# Side-chain swaps in a nanobody modelled against a peptidase A2 domain

The starting design was a 112-residue nanobody (VHH) modelled against a peptidase A2 domain-containing protein from a Cloacimonadota bacterium. All structures and binding outcomes here were predicted, not measured.

Target sequence: MTVEGYIHQDGTPFIDVLLEIPNFRIRRKVSFLIDTGSPVTILSERDARKLKLNFKKMKIADDAIMGLGGFAETYVLQDVRLHFISNGHMIDLSLHNLFVSKAVTQDEDIINQIPSLLGRDVLRNFMLLFDEKKGTVSLQKTAQ

Starting nanobody: EVQLVESGGGLVQAGGSLRLSCVASGISARLLFVAWYRQPPGNERDWVATIFRGSTDYADSVKGRFTVSRDNAKNTLYLQMNSLEPEDTATYYCWDDLRRIWGQGTLVTVSS

Backbone model:
Amino acid sequence: MTVEGYIHQDGTPFIDVLLEIPNFRIRRKVSFLIDTGSPVTILSERDARKLKLNFKKMKIADDAIMGLGGFAETYVLQDVRLHFISNGHMIDLSLHNLFVSKAVTQDEDIINQIPSLLGRDVLRNFMLLFDEKKGTVSLQKTAQ
Amino acid sequence: EVQLVESGGGLVQAGGSLRLSCVASGISARLLFVAWYRQPPGNERDWVATIFRGSTDYADSVKGRFTVSRDNAKNTLYLQMNSLEPEDTATYYCWDDLRRIWGQGTLVTVSS
């Protein structure tokens, strides 16, 4: 099964994901930057605000949760679901930890431009096909 | 995986200048949203400057003296530090805000 993403004019690959956070009663589409450089999936402050998430109600991520000494304000949402929808089919994944970043700036114009990242914790479930010259990106689920 | 490597630290007299570099290594990583932090001896890390695409922001204590810039061709972040003061003595760290990763740090010592 293949889910198509898209490539921004600067060559950056993105994919739309239906994000479900049951504890916050959220089920909304989020555009994720496909990022093999990140070991974890991270919801940006921009997208957390669009989802109306309350940072005061989220657990603060620590070294045991991140696995990498997190320093700037980073939060975690647990037991979320990711739904990848394309051409009448859907791939559903459970994600134990979704990290939520609070940007290190208070400049609203900057915050509103910071994308969420889809990291290797999710990407390992797929074969990534990325052709920047052709303008194509997709995630392919292996049979099993 | 992306790794961040800072360089350019050293000993400099008050009033002097120094340029720090932060290079992303590993996969062809793009540094979209990066910041400089510093940790004075015996203290916590303090935010210094941020760059996202073409937008920059600075801590009040360094405005007008420090300039952050980026060379996209070299995937390198710079911190130009002018009019250095002894209070600028610290280990300087590069931070990739998108990926939430730190560099190893580079020591800057400003003598009076």

Numbering is sequential along each chain and follows no antibody scheme. In CDR3, R99 formed a salt bridge with target D35, while R100 hydrogen-bonded to target T74 and the adjacent backbone. Binder F33 and F52 covered a largely hydrophobic patch comprising target V104, T105, I110 and I114. From the framework, E1 paired with target R120, and Y37 and W102 rested against target F71.

Each mutant was made from, and compared with, the best design so far, called the template.

## 1. I27G/F33I/T50R

Predicted affinity was far lower for I27G/F33I/T50R, which could not be placed reliably on the target. Isoleucine may have covered target V104, T105 and I114 less well than the F33 ring, or the long arginine may have crowded V104, which binder T50 had only grazed.

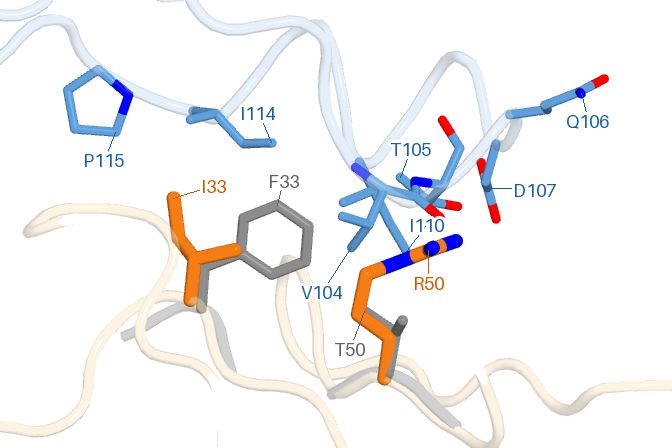
F33I and T50R on the template's pose near target V104, T105 and I114, with old side chains gray, new ones orange and target residues blue. In every panel, a dashed line is a polar contact in that particular model; some don't hold up in repeat predictions, and the text doesn't count them.

## 2. F33S/W95Y/R99N

With F33S/W95Y/R99N, the modelled interface deteriorated sharply, leaving no dependable pose. Serine lacked the hydrophobic surface of binder F33, tyrosine shrank the ring beside target A72, and neutral asparagine could not form a salt bridge with target D35. Any of these could have contributed.

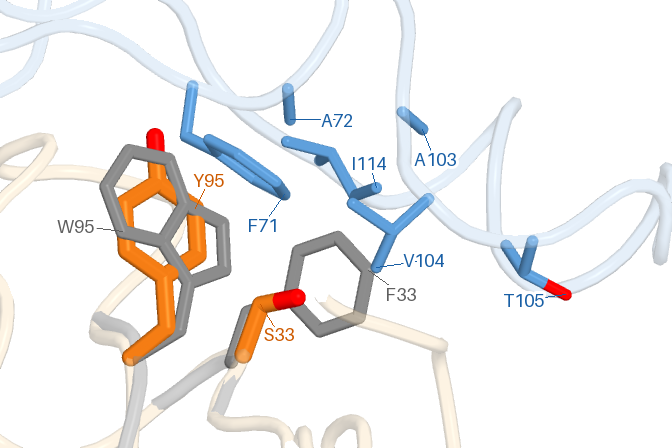
F33S and W95Y on the template's pose near target F71, A72 and V104.

## 3. R53S

The single swap R53S was expected to reduce affinity. Arginine had hydrogen-bonded to Q113 in a target helix. Serine was probably too short to reach it, although the mutant's placement was uncertain.

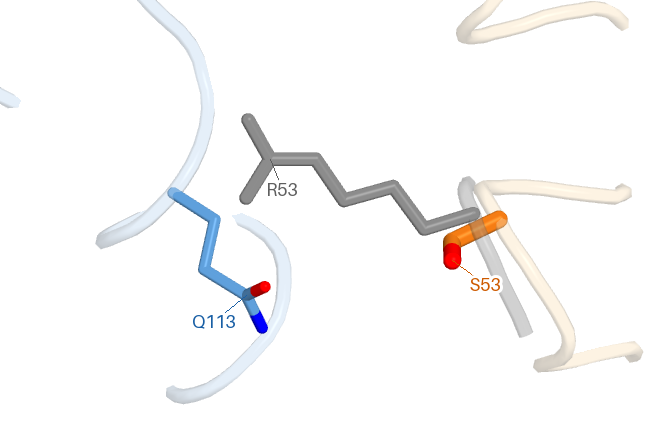
R53S beside target Q113.

## 4. R100L

The modelled interaction got weaker with R100L, and no clear pose emerged. Arginine had lain against target M66 and S101 while hydrogen-bonding to T74 and the backbone of A72 and E73. A leucine side chain cannot donate hydrogen bonds, which may explain the loss.

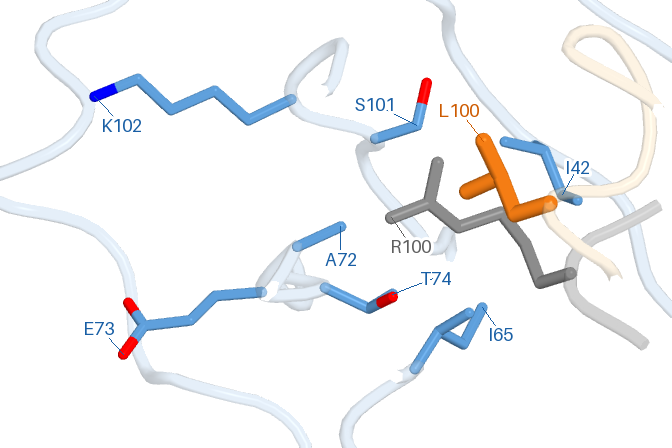
R100L near target A72, E73, T74 and S101.

## 5. R99P

R99P was far less likely to bind, by the model, and had no reliable placement. The swap removed the positive partner of target D35. Because proline also restricts the backbone, a distorted CDR3 may have added to the cost.

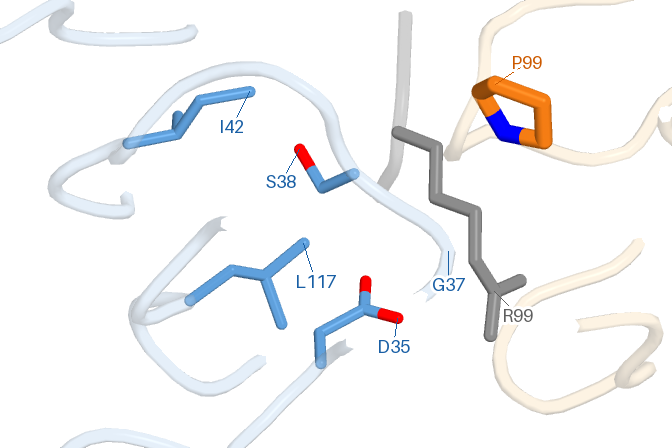
R99P near target D35, G37 and L117.

## 6. R30L/A35F/R99Y

R30L/A35F/R99Y was expected to reduce affinity greatly. The complex was poorly defined, but the new side chains could reproduce neither the hydrogen bond from binder R30 to the target D10 backbone nor the salt bridge to target D35. Phenylalanine also added bulk where alanine had just reached target V104.

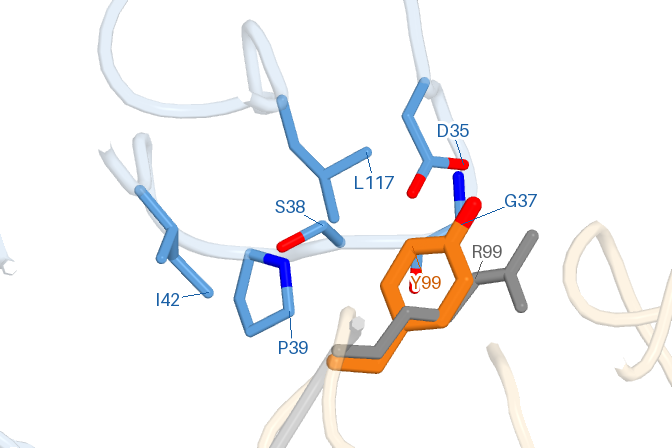
R99Y on the template's pose near target D35, G37 and S38.

## 7. F52R/L98F/R100L

For F52R/L98F/R100L, the modelled interaction was much weaker and the pose unresolved. A charged side chain replaced the ring against target I110, Q113 and I114, and binder position 98 grew bulkier near target L117. R100L alone had cost less, suggesting that at least one of its companions was also unfavorable.

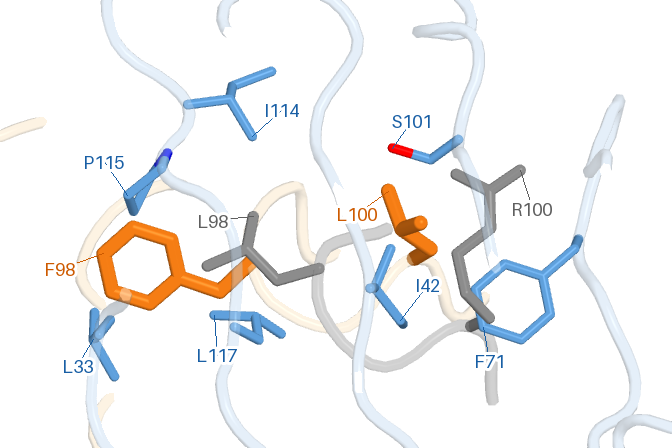
R100L and L98F near target I42, S101, I114 and L117.

## 8. R30L/L98K/R99Y

Predicted affinity dropped steeply with R30L/L98K/R99Y, and no trustworthy complex was obtained. The arginines contacting target D10 and D35 were again removed. Lysine also brought a charge toward target I42, I114, P115 and L117, a nonpolar surface unlikely to compensate for stripping away its water.

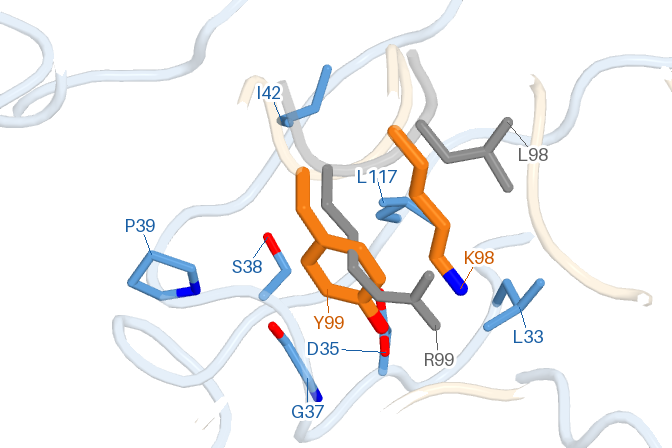
R99Y and L98K on the template's pose near target D35, I42 and L117.

## 9. A29P

A29P was expected to enhance affinity and became the template. Neither alanine nor proline touched the target consistently. Elsewhere, binder Y37 gained packing against target V104, while binder F52 and W95 lost theirs against target I114 and A72, respectively. These contacts did not clearly explain the gain; proline may have steadied CDR1.

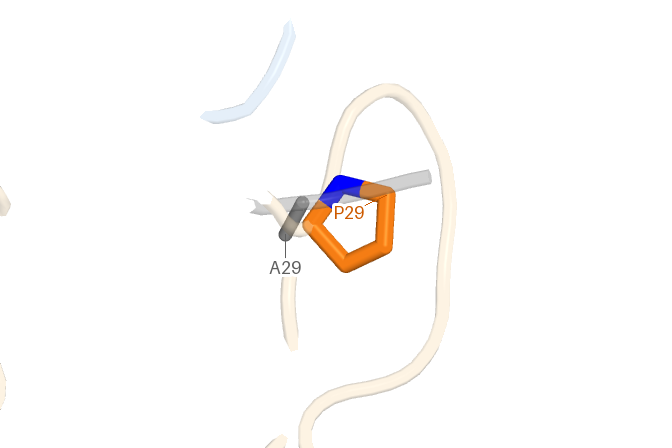
A29P, with no target residue close enough to be drawn.

## 10. R30I/D57L/L98I

The modelled interface deteriorated badly with R30I/D57L/L98I, and the new contacts could not be assigned. Nonpolar side chains replaced binder R30 and D57, which had hydrogen-bonded to the target D10 backbone and target T105. Isoleucine, branching closer to the backbone than leucine, may also have fitted target L117 less well.

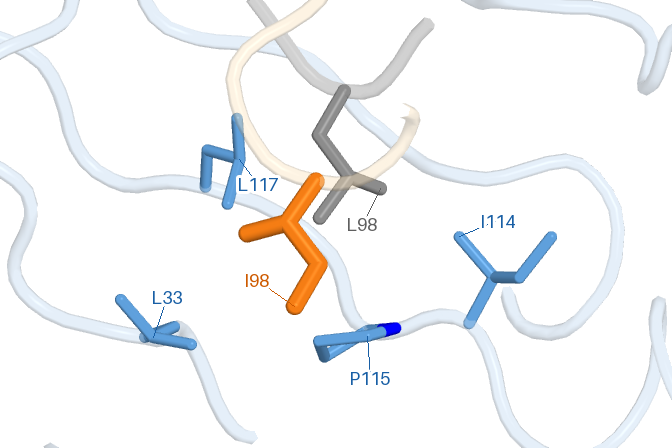
L98I near target L33, I114, P115 and L117.

## 11. R53Y/L98I/R99V

By the model, R53Y/L98I/R99V was much less likely to bind. In this template, binder R53 formed a salt bridge with target D10, and R99 with target D35. Losing both positive charges plausibly explained the lack of a settled pose, though the effect of L98I could not be separated.

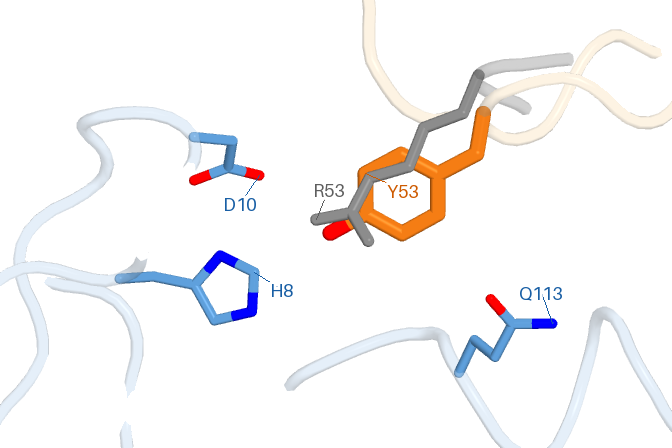
R53Y on the template's pose near target H8, D10 and Q113.

## 12. F33W/A35E/R100T

F33W/A35E/R100T had far lower predicted affinity and an uncertain placement. Tryptophan may have overfilled the patch around target V104, I110 and I114, while glutamate introduced a charge beside it. Threonine probably lacked the reach that had let binder R100 hydrogen-bond to target T74.

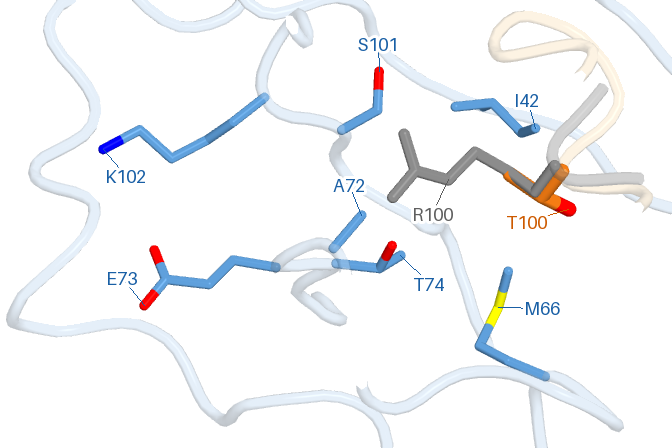
R100T on the template's pose near target I42, M66, T74 and S101.

## 13. S28N/D97E/L98P

The modelled interaction got stronger with S28N/D97E/L98P, and all three swaps joined A29P in the template. Binder N28 hydrogen-bonded to target T36, which serine had only brushed. The longer E97 lay against target I114, whereas aspartate had met V104, and binder P98 touched target I114 as well as L117. No single swap could be credited. The gain came even though binder D57 now sat near the similarly negative target D107.

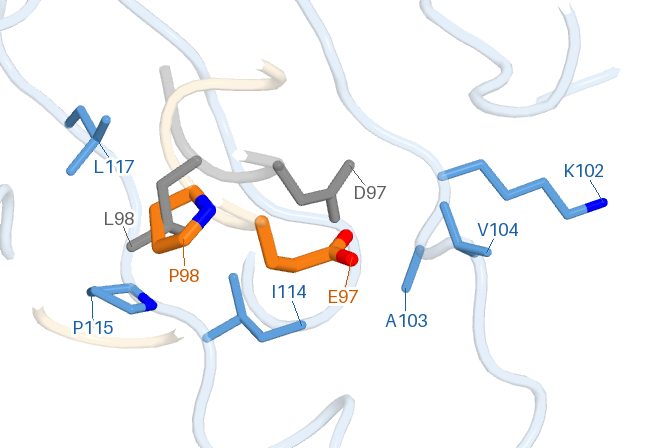
L98P and D97E near target V104, I114 and L117.

## 14. R53K/D57S/P98D

A large reduction in affinity was expected for R53K/D57S/P98D, which lacked a credible pose. Lysine retained a positive charge for target D10, and serine removed the negative one near target D107. Aspartate against hydrophobic target I114 and L117 therefore seemed the likeliest liability, although lysine may also have been an imperfect substitute for arginine.

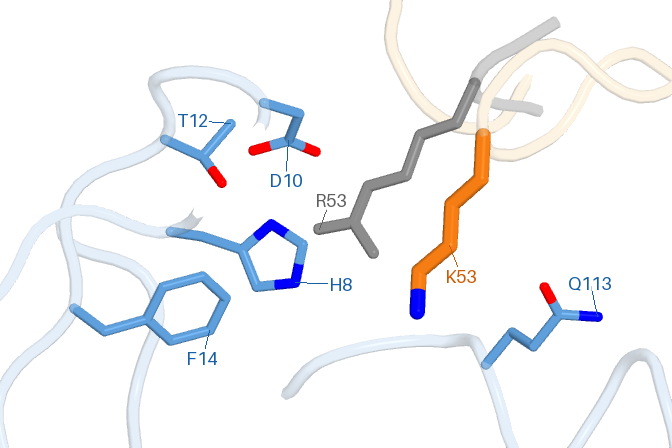
R53K on the template's pose near target H8, D10 and Q113.

## 15. R53Y/R99N/R100N

R53Y/R99N/R100N made the modelled interaction far weaker, with no well-defined complex. The swaps removed the charges that paired with target D10 and D35, along with the arginine that reached the backbone of target E73 and K102. Neutral replacements probably could not sustain this polar network.

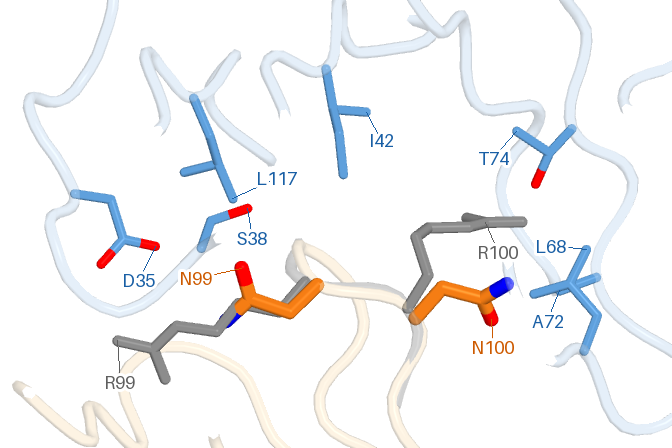
R100N and R99N on the template's pose near target D35, I42 and T74.

## 16. L32N/F33L/P98L

Predicted affinity was higher for L32N/F33L/P98L, which became the template. Binder N32 remained peripheral, and binder L33 preserved the packing against target I110 and I114, so an aromatic ring appeared unnecessary there. The restored L98 reached target P115 in addition to I114 and L117. Nearby, binder E97 gained hydrogen bonds to the backbone of target V104 and T105. Together, the swaps may have let CDR3 settle more closely against that loop.

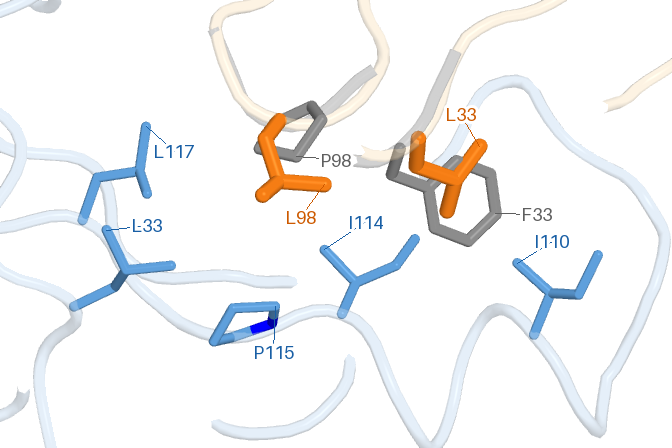
P98L and F33L near target I110, I114, P115 and L117.

## 17. L33Y/L98Y/R99Q

With L33Y/L98Y/R99Q, the nanobody was far less likely to bind, by the model, and its orientation was unresolved. The tyrosines may have been too large or too polar for the surface around target I114. Glutamine could offer hydrogen bonds to target D35, but no complementary charge.

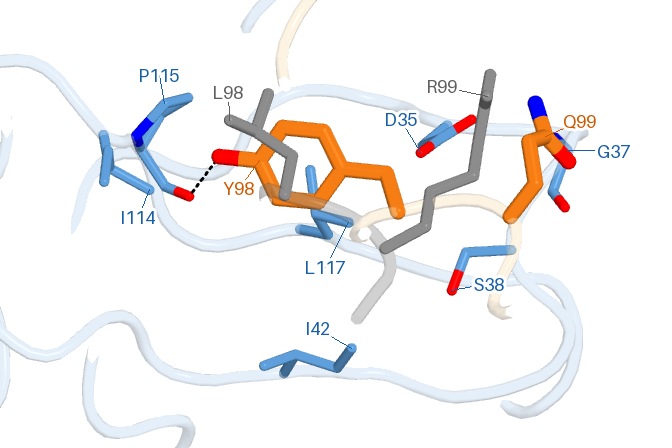
L98Y and R99Q near target D35, I114 and L117.

## 18. E97D

The modelled interface deteriorated greatly with E97D alone. Aspartate, one methylene shorter, kept the hydrogen bond to the target V104 backbone but lost the bond to T105 and the packing against T105 and I114. The nanobody shifted, breaking the links from binder N28 to target T36 and from binder R53 to target D10. New packing of binder F52 against I114 did not compensate. Since the charge was unchanged, reach was probably decisive.

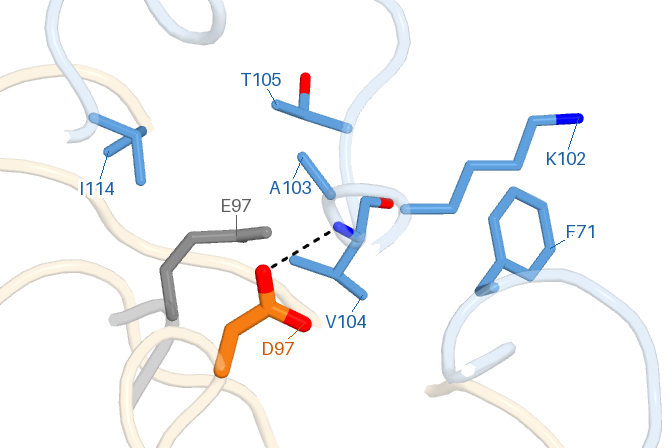
E97D near target A103, V104, T105 and I114.

## The best design and what the predictions favor

Mutant 16 was the best design overall, with a confidently modelled interface and far higher predicted affinity than the start. It carried S28N/A29P/L32N/F33L/D97E, position 98 having returned to leucine.

Final nanobody: EVQLVESGGGLVQAGGSLRLSCVASGINPRLNLVAWYRQPPGNERDWVATIFRGSTDYADSVKGRFTVSRDNAKNTLYLQMNSLEPEDTATYYCWDELRRIWGQGTLVTVSS

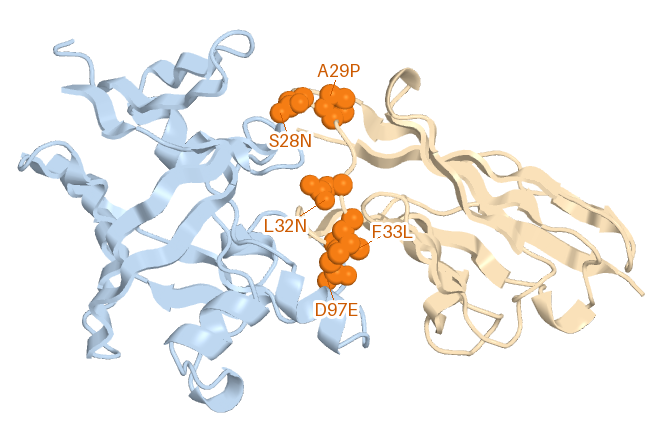
The final complex, with the target pale blue, the binder pale orange and side chains that differ from the start as orange spheres.

The predictions favor a binder with compact hydrophobic side chains surrounded by long polar ones. Leucines at binder positions 33 and 98 suit the surface formed by target I110, I114, P115 and L117. At binder position 97, glutamate is favored over aspartate, apparently because it reaches the backbone of both target V104 and T105.

Arginine is favored at binder position 53 for target D10, at 99 for target D35, and at 100 for target T74 and the backbone of E73 and K102. A single swap at each lowered predicted affinity. In CDR1, proline at 29 is favored without steady contact, while asparagine at 28, introduced only alongside other swaps, supplies a hydrogen bond to target T36.

The predictions argue most directly against replacing those arginines with neutral residues or shortening binder E97. Less certainly, because the swaps came in groups, they also discourage charged or aromatic side chains at binder position 98, larger rings at 33, and added bulk or charge at 35.